Nanobody mutations at the surface of a DUF45 protein

The target is an archaeal DUF45 domain-containing protein, and the surface covered by the binder is largely helical, mixing aliphatic and aromatic side chains with charged ones. The binder is a 126-residue nanobody, numbered sequentially rather than by an antibody scheme.

Target sequence: MSQSKSGPKDGFQEAEFQRTIVRLIAMERKPEEALDALCSHYRVERPALRIGLPRGEKKALGCYVHRERTIYISSEEYLFDPYVLIHEFYHHLRHVGGKHRGTERHARDFALSFLRNAQGTAASRSDVTC

Starting binder: QVQLVESGGGSVQAGGSLRLSCAASGNISSIAAMGWFRQAPGKEREGVAALLTEVGYAYYADSVKGRFTVSLDNAKNTVYLQMNSLKPEDTALYYCAASNNEGVVGYLRPSRYKYWGQGTQVTVSA

The predicted pose of the binder on its target:
Amino acid sequence: MSQSKSGPKDGFQEAEFQRTIVRLIAMERKPEEALDALCSHYRVERPALRIGLPRGEKKALGCYVHRERTIYISSEEYLFDPYVLIHEFYHHLRHVGGKHRGTERHARDFALSFLRNAQGTAASRSDVTC
Amino acid sequence: QVQLVESGGGSVQAGGSLRLSCAASGNISSIAAMGWFRQAPGKEREGVAALLTEVGYAYYADSVKGRFTVSLDNAKNTVYLQMNSLKPEDTALYYCAASNNEGVVGYLRPSRYKYWGQGTQVTVSA
Repeated sequence: MSQSKSGPKDGFQEAEFQRTIVRLIAMERKPEEALDALCSHYRVERPALRIGLPRGEKKALGCYVHRERTIYISSEEYLFDPYVLIHEFYHHLRHVGGKHRGTERHARDFALSFLRNAQGTAASRSDVTC
Repeated sequence: QVQLVESGGGSVQAGGSLRLSCAASGNISSIAAMGWFRQAPGKEREGVAALLTEVGYAYYADSVKGRFTVSLDNAKNTVYLQMNSLKPEDTALYYCAASNNEGVVGYLRPSRYKYWGQGTQVTVSA
């Protein structure tokens, strides 16, 4: 999907969208609403979002389980870390919207692109992957 | 391979300000995050503030939000911690830390940081 919406200033619209996502997660503490907006923007189905980790997973702050199409976040605190949620959303995006690989670097770069357009806030962060 | 040197600690009365500096040297091109940690006597080391160096996004502990600001001077490879409205409970040994890997960084978790400075003492009297 090359463009979800056409128009002049698509770069400014994308940056504003990214800032909105970061604000929804970190400032407004509305991760479900941010996930809804992400799914609408990228035109993909909604993954489930759950607190906890799947069996056998001990150290990650979050992970995406392909078979379940579910983002797991290890504790409620990390729901409000925009890096964590956006990183796991990328794995969903590549799973359902295109080719998916073990591309932790791409997931990191995707999440960082959102943070680059926003100045950060008070969420703690640690290892994020499955 | 990365050396971190803190400076700027000292004694100040409650309500005062201090600015800490942490100069990084060595193999610094690989640093992905830099953070400030503190340890008071009898307590565990805790995260204060951290910065993703590539994008400038900052994280803060709730206890310092609004009072402390972390910043980076890329030209000098130096991270700063501006500490305003200091309180006696801010008294601690303050450490600078650095990590090579953004994807595994709990910014405010000490276990995620590989390189550490020697610490600089901050004392806030009532």

At the start, the binder's CDR2 loop sets Val55 against target Leu112 and Arg116, and Tyr57 against target Val22, Leu115 and Ala118. Binder Glu54 and Glu102 form salt bridges with target Arg116 and Arg108, respectively, while binder Tyr59 and Arg109 hydrogen-bond to target Asp81 and Tyr78.

All structures and binding changes here are computed, and none has been checked by measurement. Each design mutates the parent, meaning the best binder so far.

1. Problem: Does Lys114Asp compromise predicted recognition of the target? Solution: No, modelled recognition is about the same, and the parent stays. The binder shifts, but neither side chain at this CDR3 position holds a steady target contact, which may be why reversing the charge matters little.

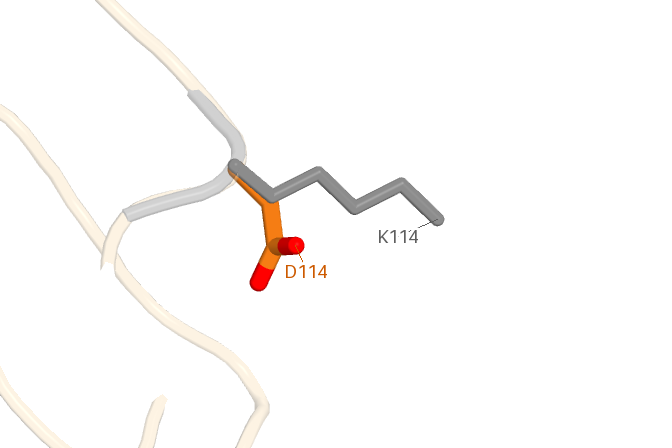
Lys114Asp, with the old side chain gray and the new one orange; target residues, blue in other close-ups, are too distant to appear. Throughout, dashed lines are the polar contacts of just the one model drawn; a bond that most other predictions lack is treated as absent in the text.

2. Problem: Tell me whether Tyr57Ile affects predicted binding. Solution: It seems to: computed binding weakens. The parent's tyrosine lies against target Val22, Leu115 and Ala118, whereas the variant cannot be placed reliably. The broad ring may cover this nonpolar patch better, though the uncertain placement limits any explanation.

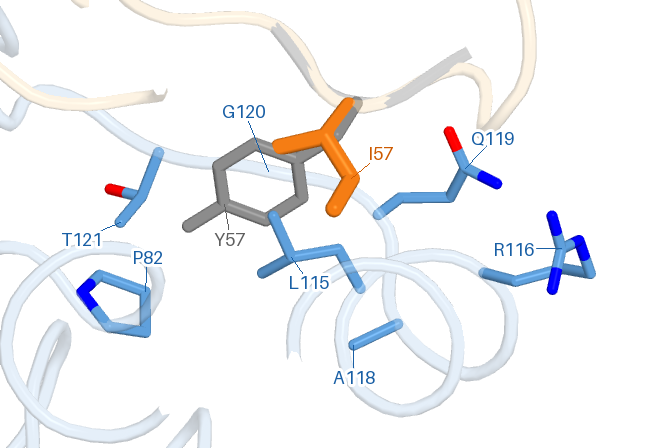
Tyr57Ile overlaid on the parent's pose, near target Pro82, Leu115, Arg116 and Ala118.

3. Problem: True or false: the Arg109Lys variant is predicted to bind less tightly than the parent. Solution: False; predicted binding is roughly equal, and arginine stays. Lysine at this CDR3 position preserves both the positive charge and the hydrogen bond to target Tyr78.

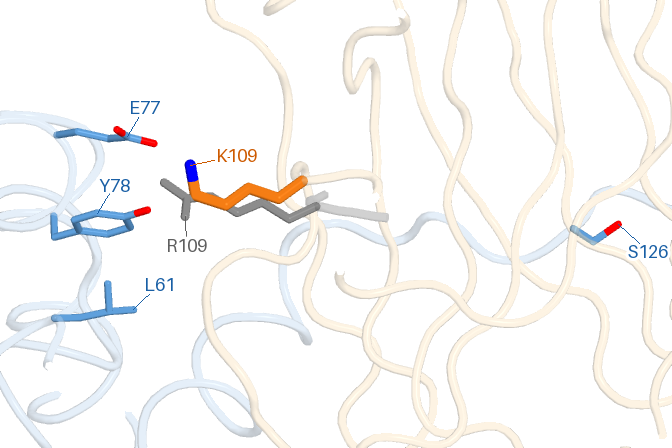
Arg109Lys beside target Leu61, Glu77 and Tyr78.

4. Problem: What does Arg112Gly do to the modelled strength of the complex? Solution: It is predicted to strengthen it, and this design becomes the parent. Neither residue at this CDR3 position steadily touches the target. The binder resettles, however, adding contacts from its Tyr57 to target Pro82 and from its Val104 to target Val84 and His87. Glycine may act indirectly, by letting the loop rearrange.

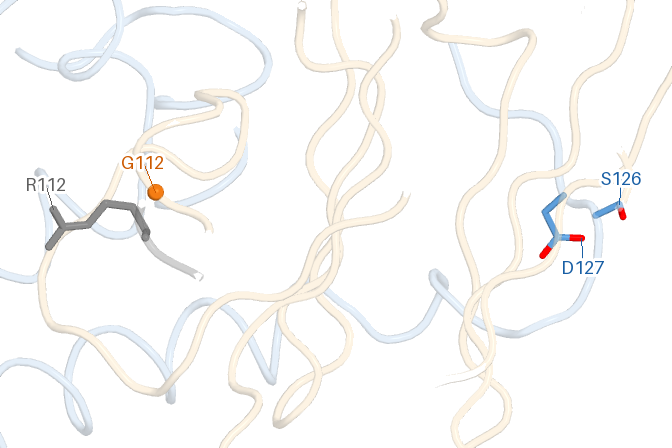
Arg112Gly with target Ser126 and Asp127.

5. Problem: Does Leu51Ala+Tyr57Leu compromise predicted recognition? Solution: Yes, modelled recognition suffers. Binder position 51 has no stable target contact either way, while Leu57 meets target Tyr83 instead of the tyrosine's partners Val22, Pro82 and Leu115. The shifted binder gains hydrogen bonds to target Arg108 but loses, among other contacts, its Glu54 salt bridge to that residue. Removing the ring is a plausible cause, as in design 2, but the two CDR2 mutations are not separated.

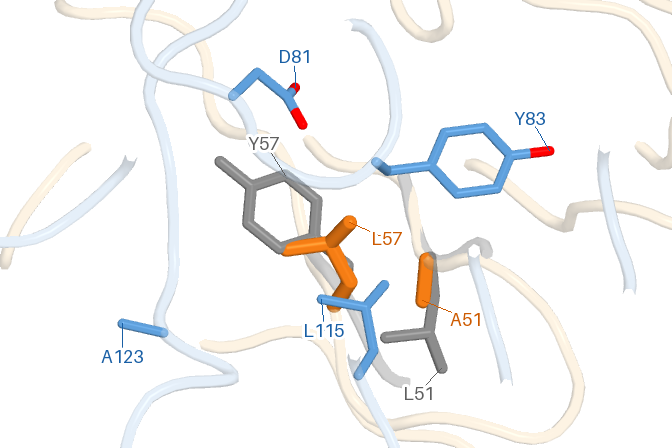
Leu51Ala+Tyr57Leu, with the parent overlaid on the new pose, near target Asp81, Tyr83 and Leu115.

6. Problem: Tell me whether Val104Met+Tyr107Phe affects predicted binding. Solution: It seems to: computed binding improves, and both CDR3 mutations carry forward. Like the valine before it, Met104 rests on target Leu61, Tyr83, Val84 and His87. Phe107 settles against target Tyr83, whereas the tyrosine had no steady partner, although binder Tyr57 loses target Pro82. Better nonpolar packing is a likely reason, but this design alone cannot credit either mutation.

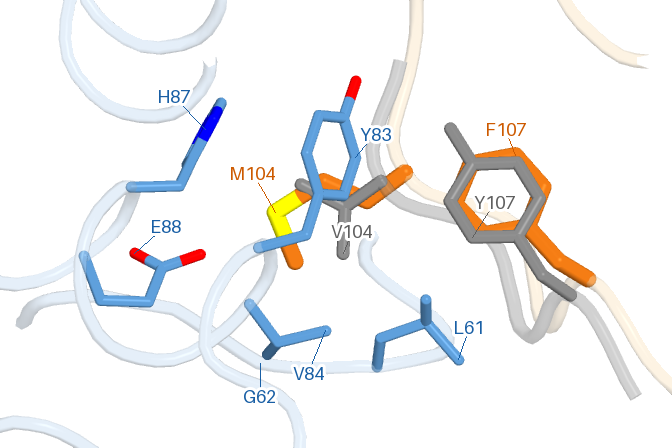
Val104Met+Tyr107Phe with target Leu61, Tyr83, Val84 and His87.

7. Problem: True or false: the Leu52Ile variant is predicted to bind less tightly than the parent. Solution: False; it is expected to bind more tightly and becomes the parent. Leucine at this CDR2 position only grazes target Tyr83, Leu112 and Leu115, while isoleucine packs against Tyr83 and Leu112. Binder Glu54 also reaches target Leu112, and binder Tyr57 regains target Pro82. The isomers are equal in size, so branching nearer the backbone probably fits better.

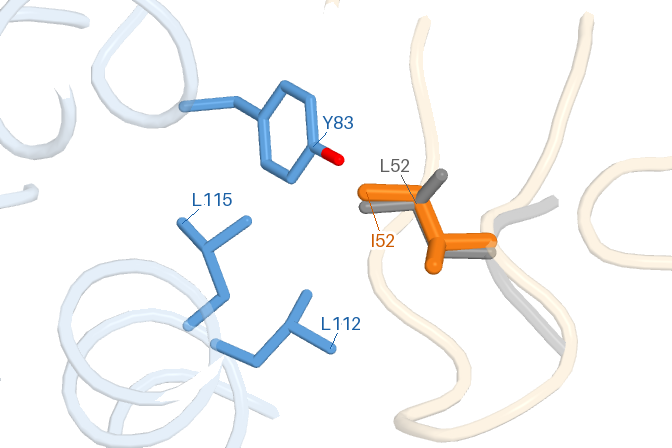
Leu52Ile beside target Tyr83, Leu112 and Leu115.

8. Problem: What does Arg109Lys do to the modelled strength of the complex in this parent? Solution: Nothing notable is predicted, so arginine remains. Binder position 109 now makes a salt bridge with target Glu77, and either basic side chain supplies it.

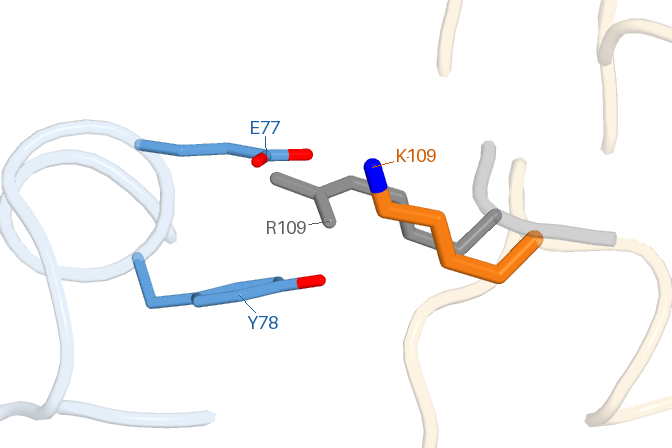
Arg109Lys with target Glu77 and Tyr78.

9. Problem: Does Met104Val compromise predicted recognition? Solution: Yes, modelled recognition is compromised. Methionine spans target Leu61, Tyr83, Val84 and His87, but valine here keeps only Leu61. Binder Ile52 also loses target Tyr83, and binder Glu102 its backbone hydrogen bond to target Arg108. This reversal isolates methionine's contribution. Valine reaches the whole patch in design 4, so the longer, flexible chain may simply cover it more dependably.

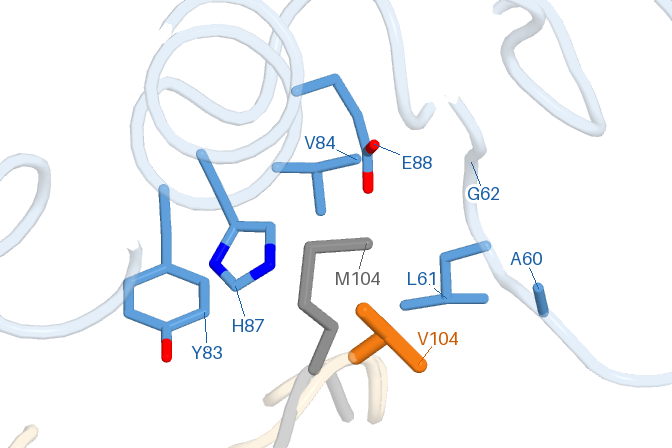
Met104Val among target Leu61, Tyr83, Val84 and His87.

10. Problem: Tell me whether Gly103Ala affects predicted binding. Solution: It seems to: computed binding weakens. Both residues at this CDR3 position merely brush target Tyr83, but the binder moves and its Ile52 comes off that ring. Even a methyl group may disturb a loop shape that glycine permits.

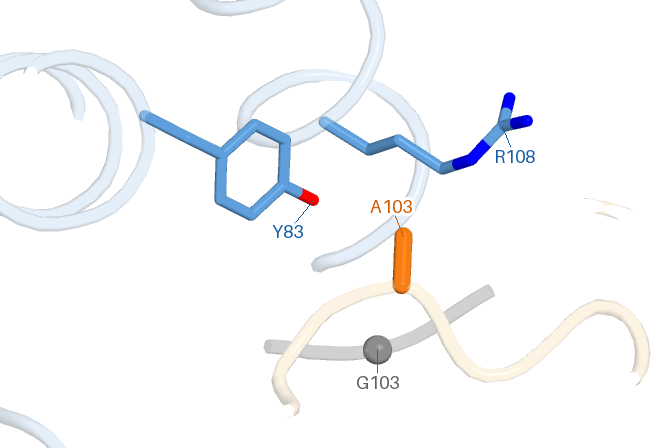
Gly103Ala near target Tyr83 and Arg108.

11. Problem: True or false: the Gly103Asn variant is predicted to bind less tightly than the parent. Solution: True, its modelled binding is weaker. Asparagine only skims target Arg108. Binder Val105 gains target Leu61 and Tyr83, but binder Ile52, Met104 and the Glu102 backbone all lose their hold on Tyr83. As with alanine, adding a side chain appears to rearrange the neighbouring contacts.

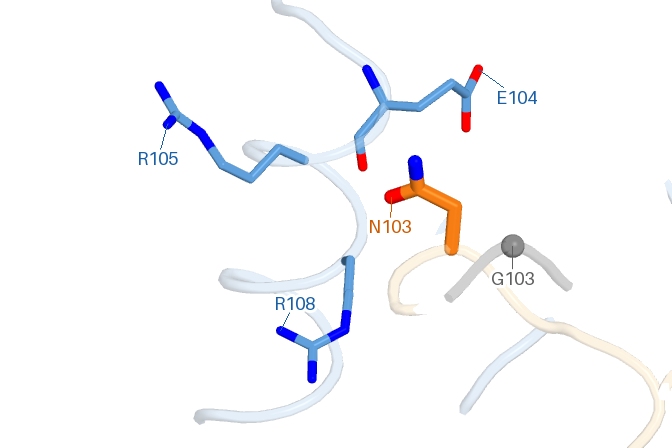
Gly103Asn near target Glu104, Arg105 and Arg108.

12. Problem: What does Phe107Pro do to the modelled strength of the complex? Solution: It is predicted to weaken it. Phenylalanine's packing against target Tyr83 gives way to a glancing contact with target Asp81, and binder Ile52 and Glu102 lose Tyr83 too. Proline removes the aromatic ring and constrains the backbone, and either could matter.

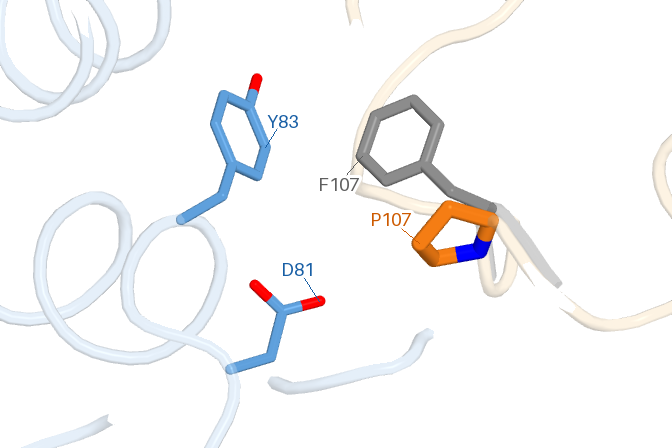
Phe107Pro beside target Asp81 and Tyr83.

13. Problem: Does Gly103Ala+Met104Val compromise predicted recognition? Solution: Yes, computed recognition declines. Ala103 has no lasting target contact, and Val104 gives up target Tyr83, Val84 and His87 while hardly reaching Leu61. Each mutation is unfavorable alone, and combining them brings no rescue.

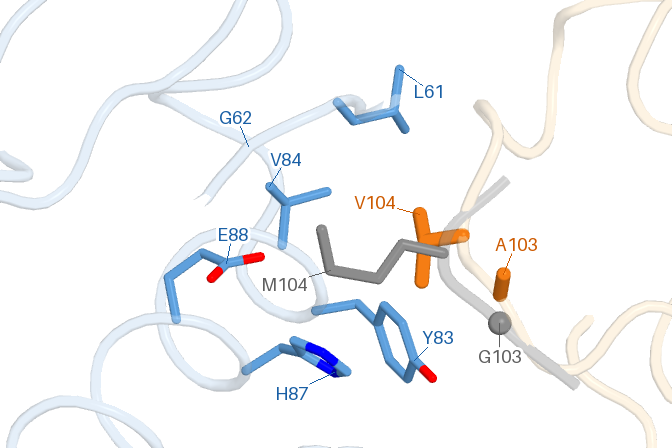
Gly103Ala+Met104Val with target Leu61, Tyr83, Val84 and His87.

14. Problem: Tell me whether Ala58Pro+Met104Val affects predicted binding. Solution: It seems to: modelled binding weakens. In CDR2, proline lightly touches target Gln119, where alanine had no steady partner. Val104 again retains only target Leu61, which could account for the result, so proline's own effect is unknown.

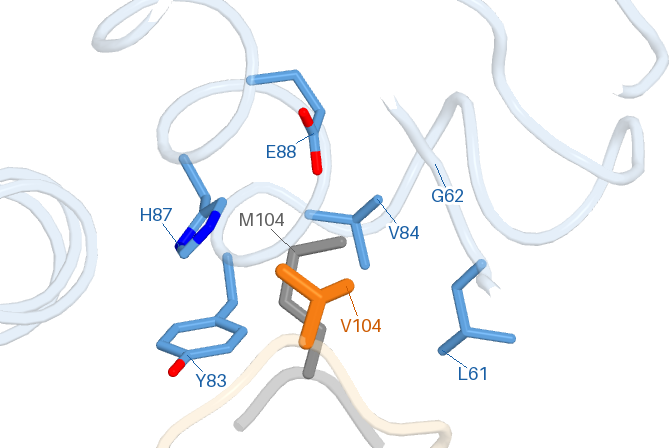
The Met104Val mutation near target Leu61, Tyr83, Val84 and His87.

15. Problem: True or false: the Met104Val+Phe107Pro variant is predicted to bind less tightly than the parent. Solution: True, weaker binding is expected. Both positions leave target Tyr83, and binder Ile52 does likewise. Binder Glu102 gains a salt bridge with target Arg108 but loses its backbone hydrogen bonds to target Tyr83 and Arg108. The new charge pair apparently cannot offset these losses.

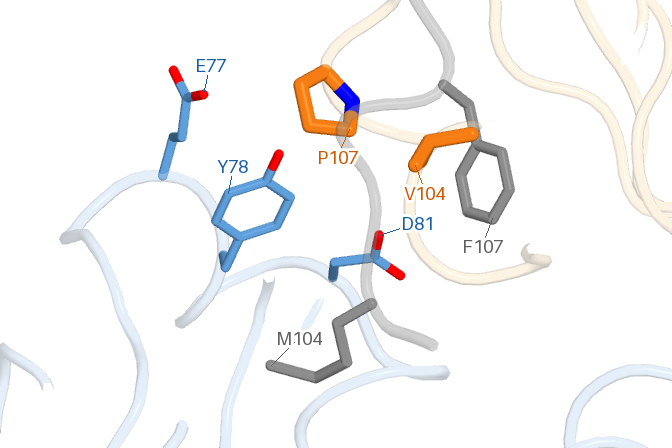
Met104Val+Phe107Pro, with the parent overlaid on the new pose, near target Glu77, Tyr78 and Asp81.

16. Problem: What does Glu54Val do to the modelled strength of the complex? Solution: It is predicted to weaken it, and the parent stays. This CDR2 glutamate bridges target Arg108 and Arg116 and leans on target Leu112. Valine scarcely reaches Leu112 and Arg116 and cannot pair with either arginine, so the lost charge is a likely cause.

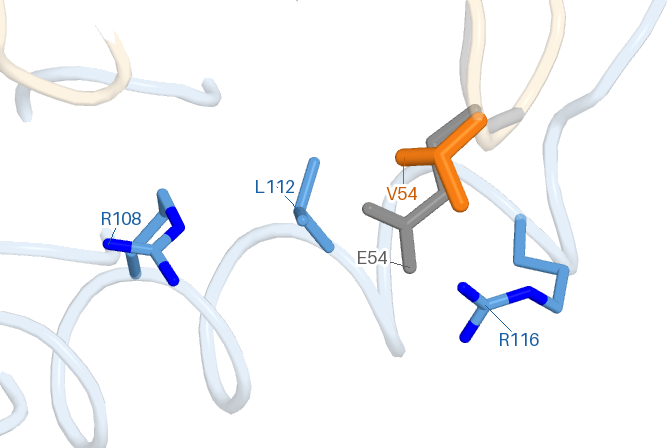
Glu54Val with target Arg108, Leu112 and Arg116.

The best binder is design 7, which carries Leu52Ile+Val104Met+Tyr107Phe+Arg112Gly. Its predicted binding is far better than that of the starting nanobody, although the modelled interface is only moderately certain.

Final binder: QVQLVESGGGSVQAGGSLRLSCAASGNISSIAAMGWFRQAPGKEREGVAALITEVGYAYYADSVKGRFTVSLDNAKNTVYLQMNSLKPEDTALYYCAASNNEGMVGFLRPSGYKYWGQGTQVTVSA

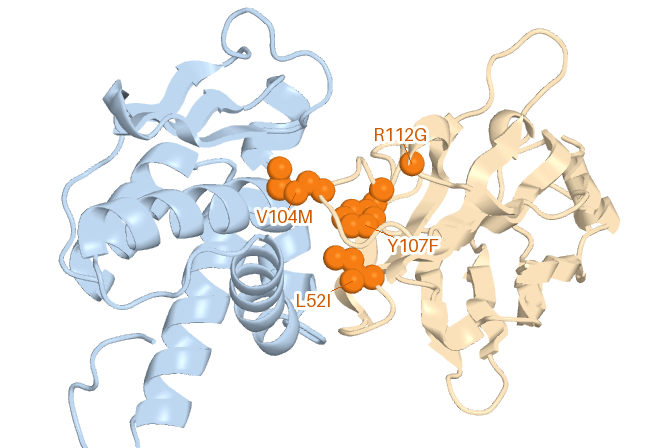
The final complex, with the target pale blue, the binder pale orange and the mutated side chains as orange spheres.

For this target, the predictions favor nonpolar packing around its Tyr83 from both CDR2 and CDR3: a branched isoleucine at binder position 52, a long methionine at 104 and an aromatic phenylalanine at 107. They also favor tyrosine at 57, over target Val22, Pro82 and Leu115, and an acidic side chain at 54, between target Arg108 and Arg116. Either arginine or lysine serves at binder position 109, opposite target Glu77. Binder Val55, Tyr59 and Glu102 also make contacts, but alternatives are untested.

Glycine is favored at binder positions 103 and 112, probably for the loop shapes it allows. The predictions argue against adding a side chain at 103, shortening 104 to valine, placing proline at 107, trading the ring at 57 for an aliphatic group, or replacing the acid at 54 with valine.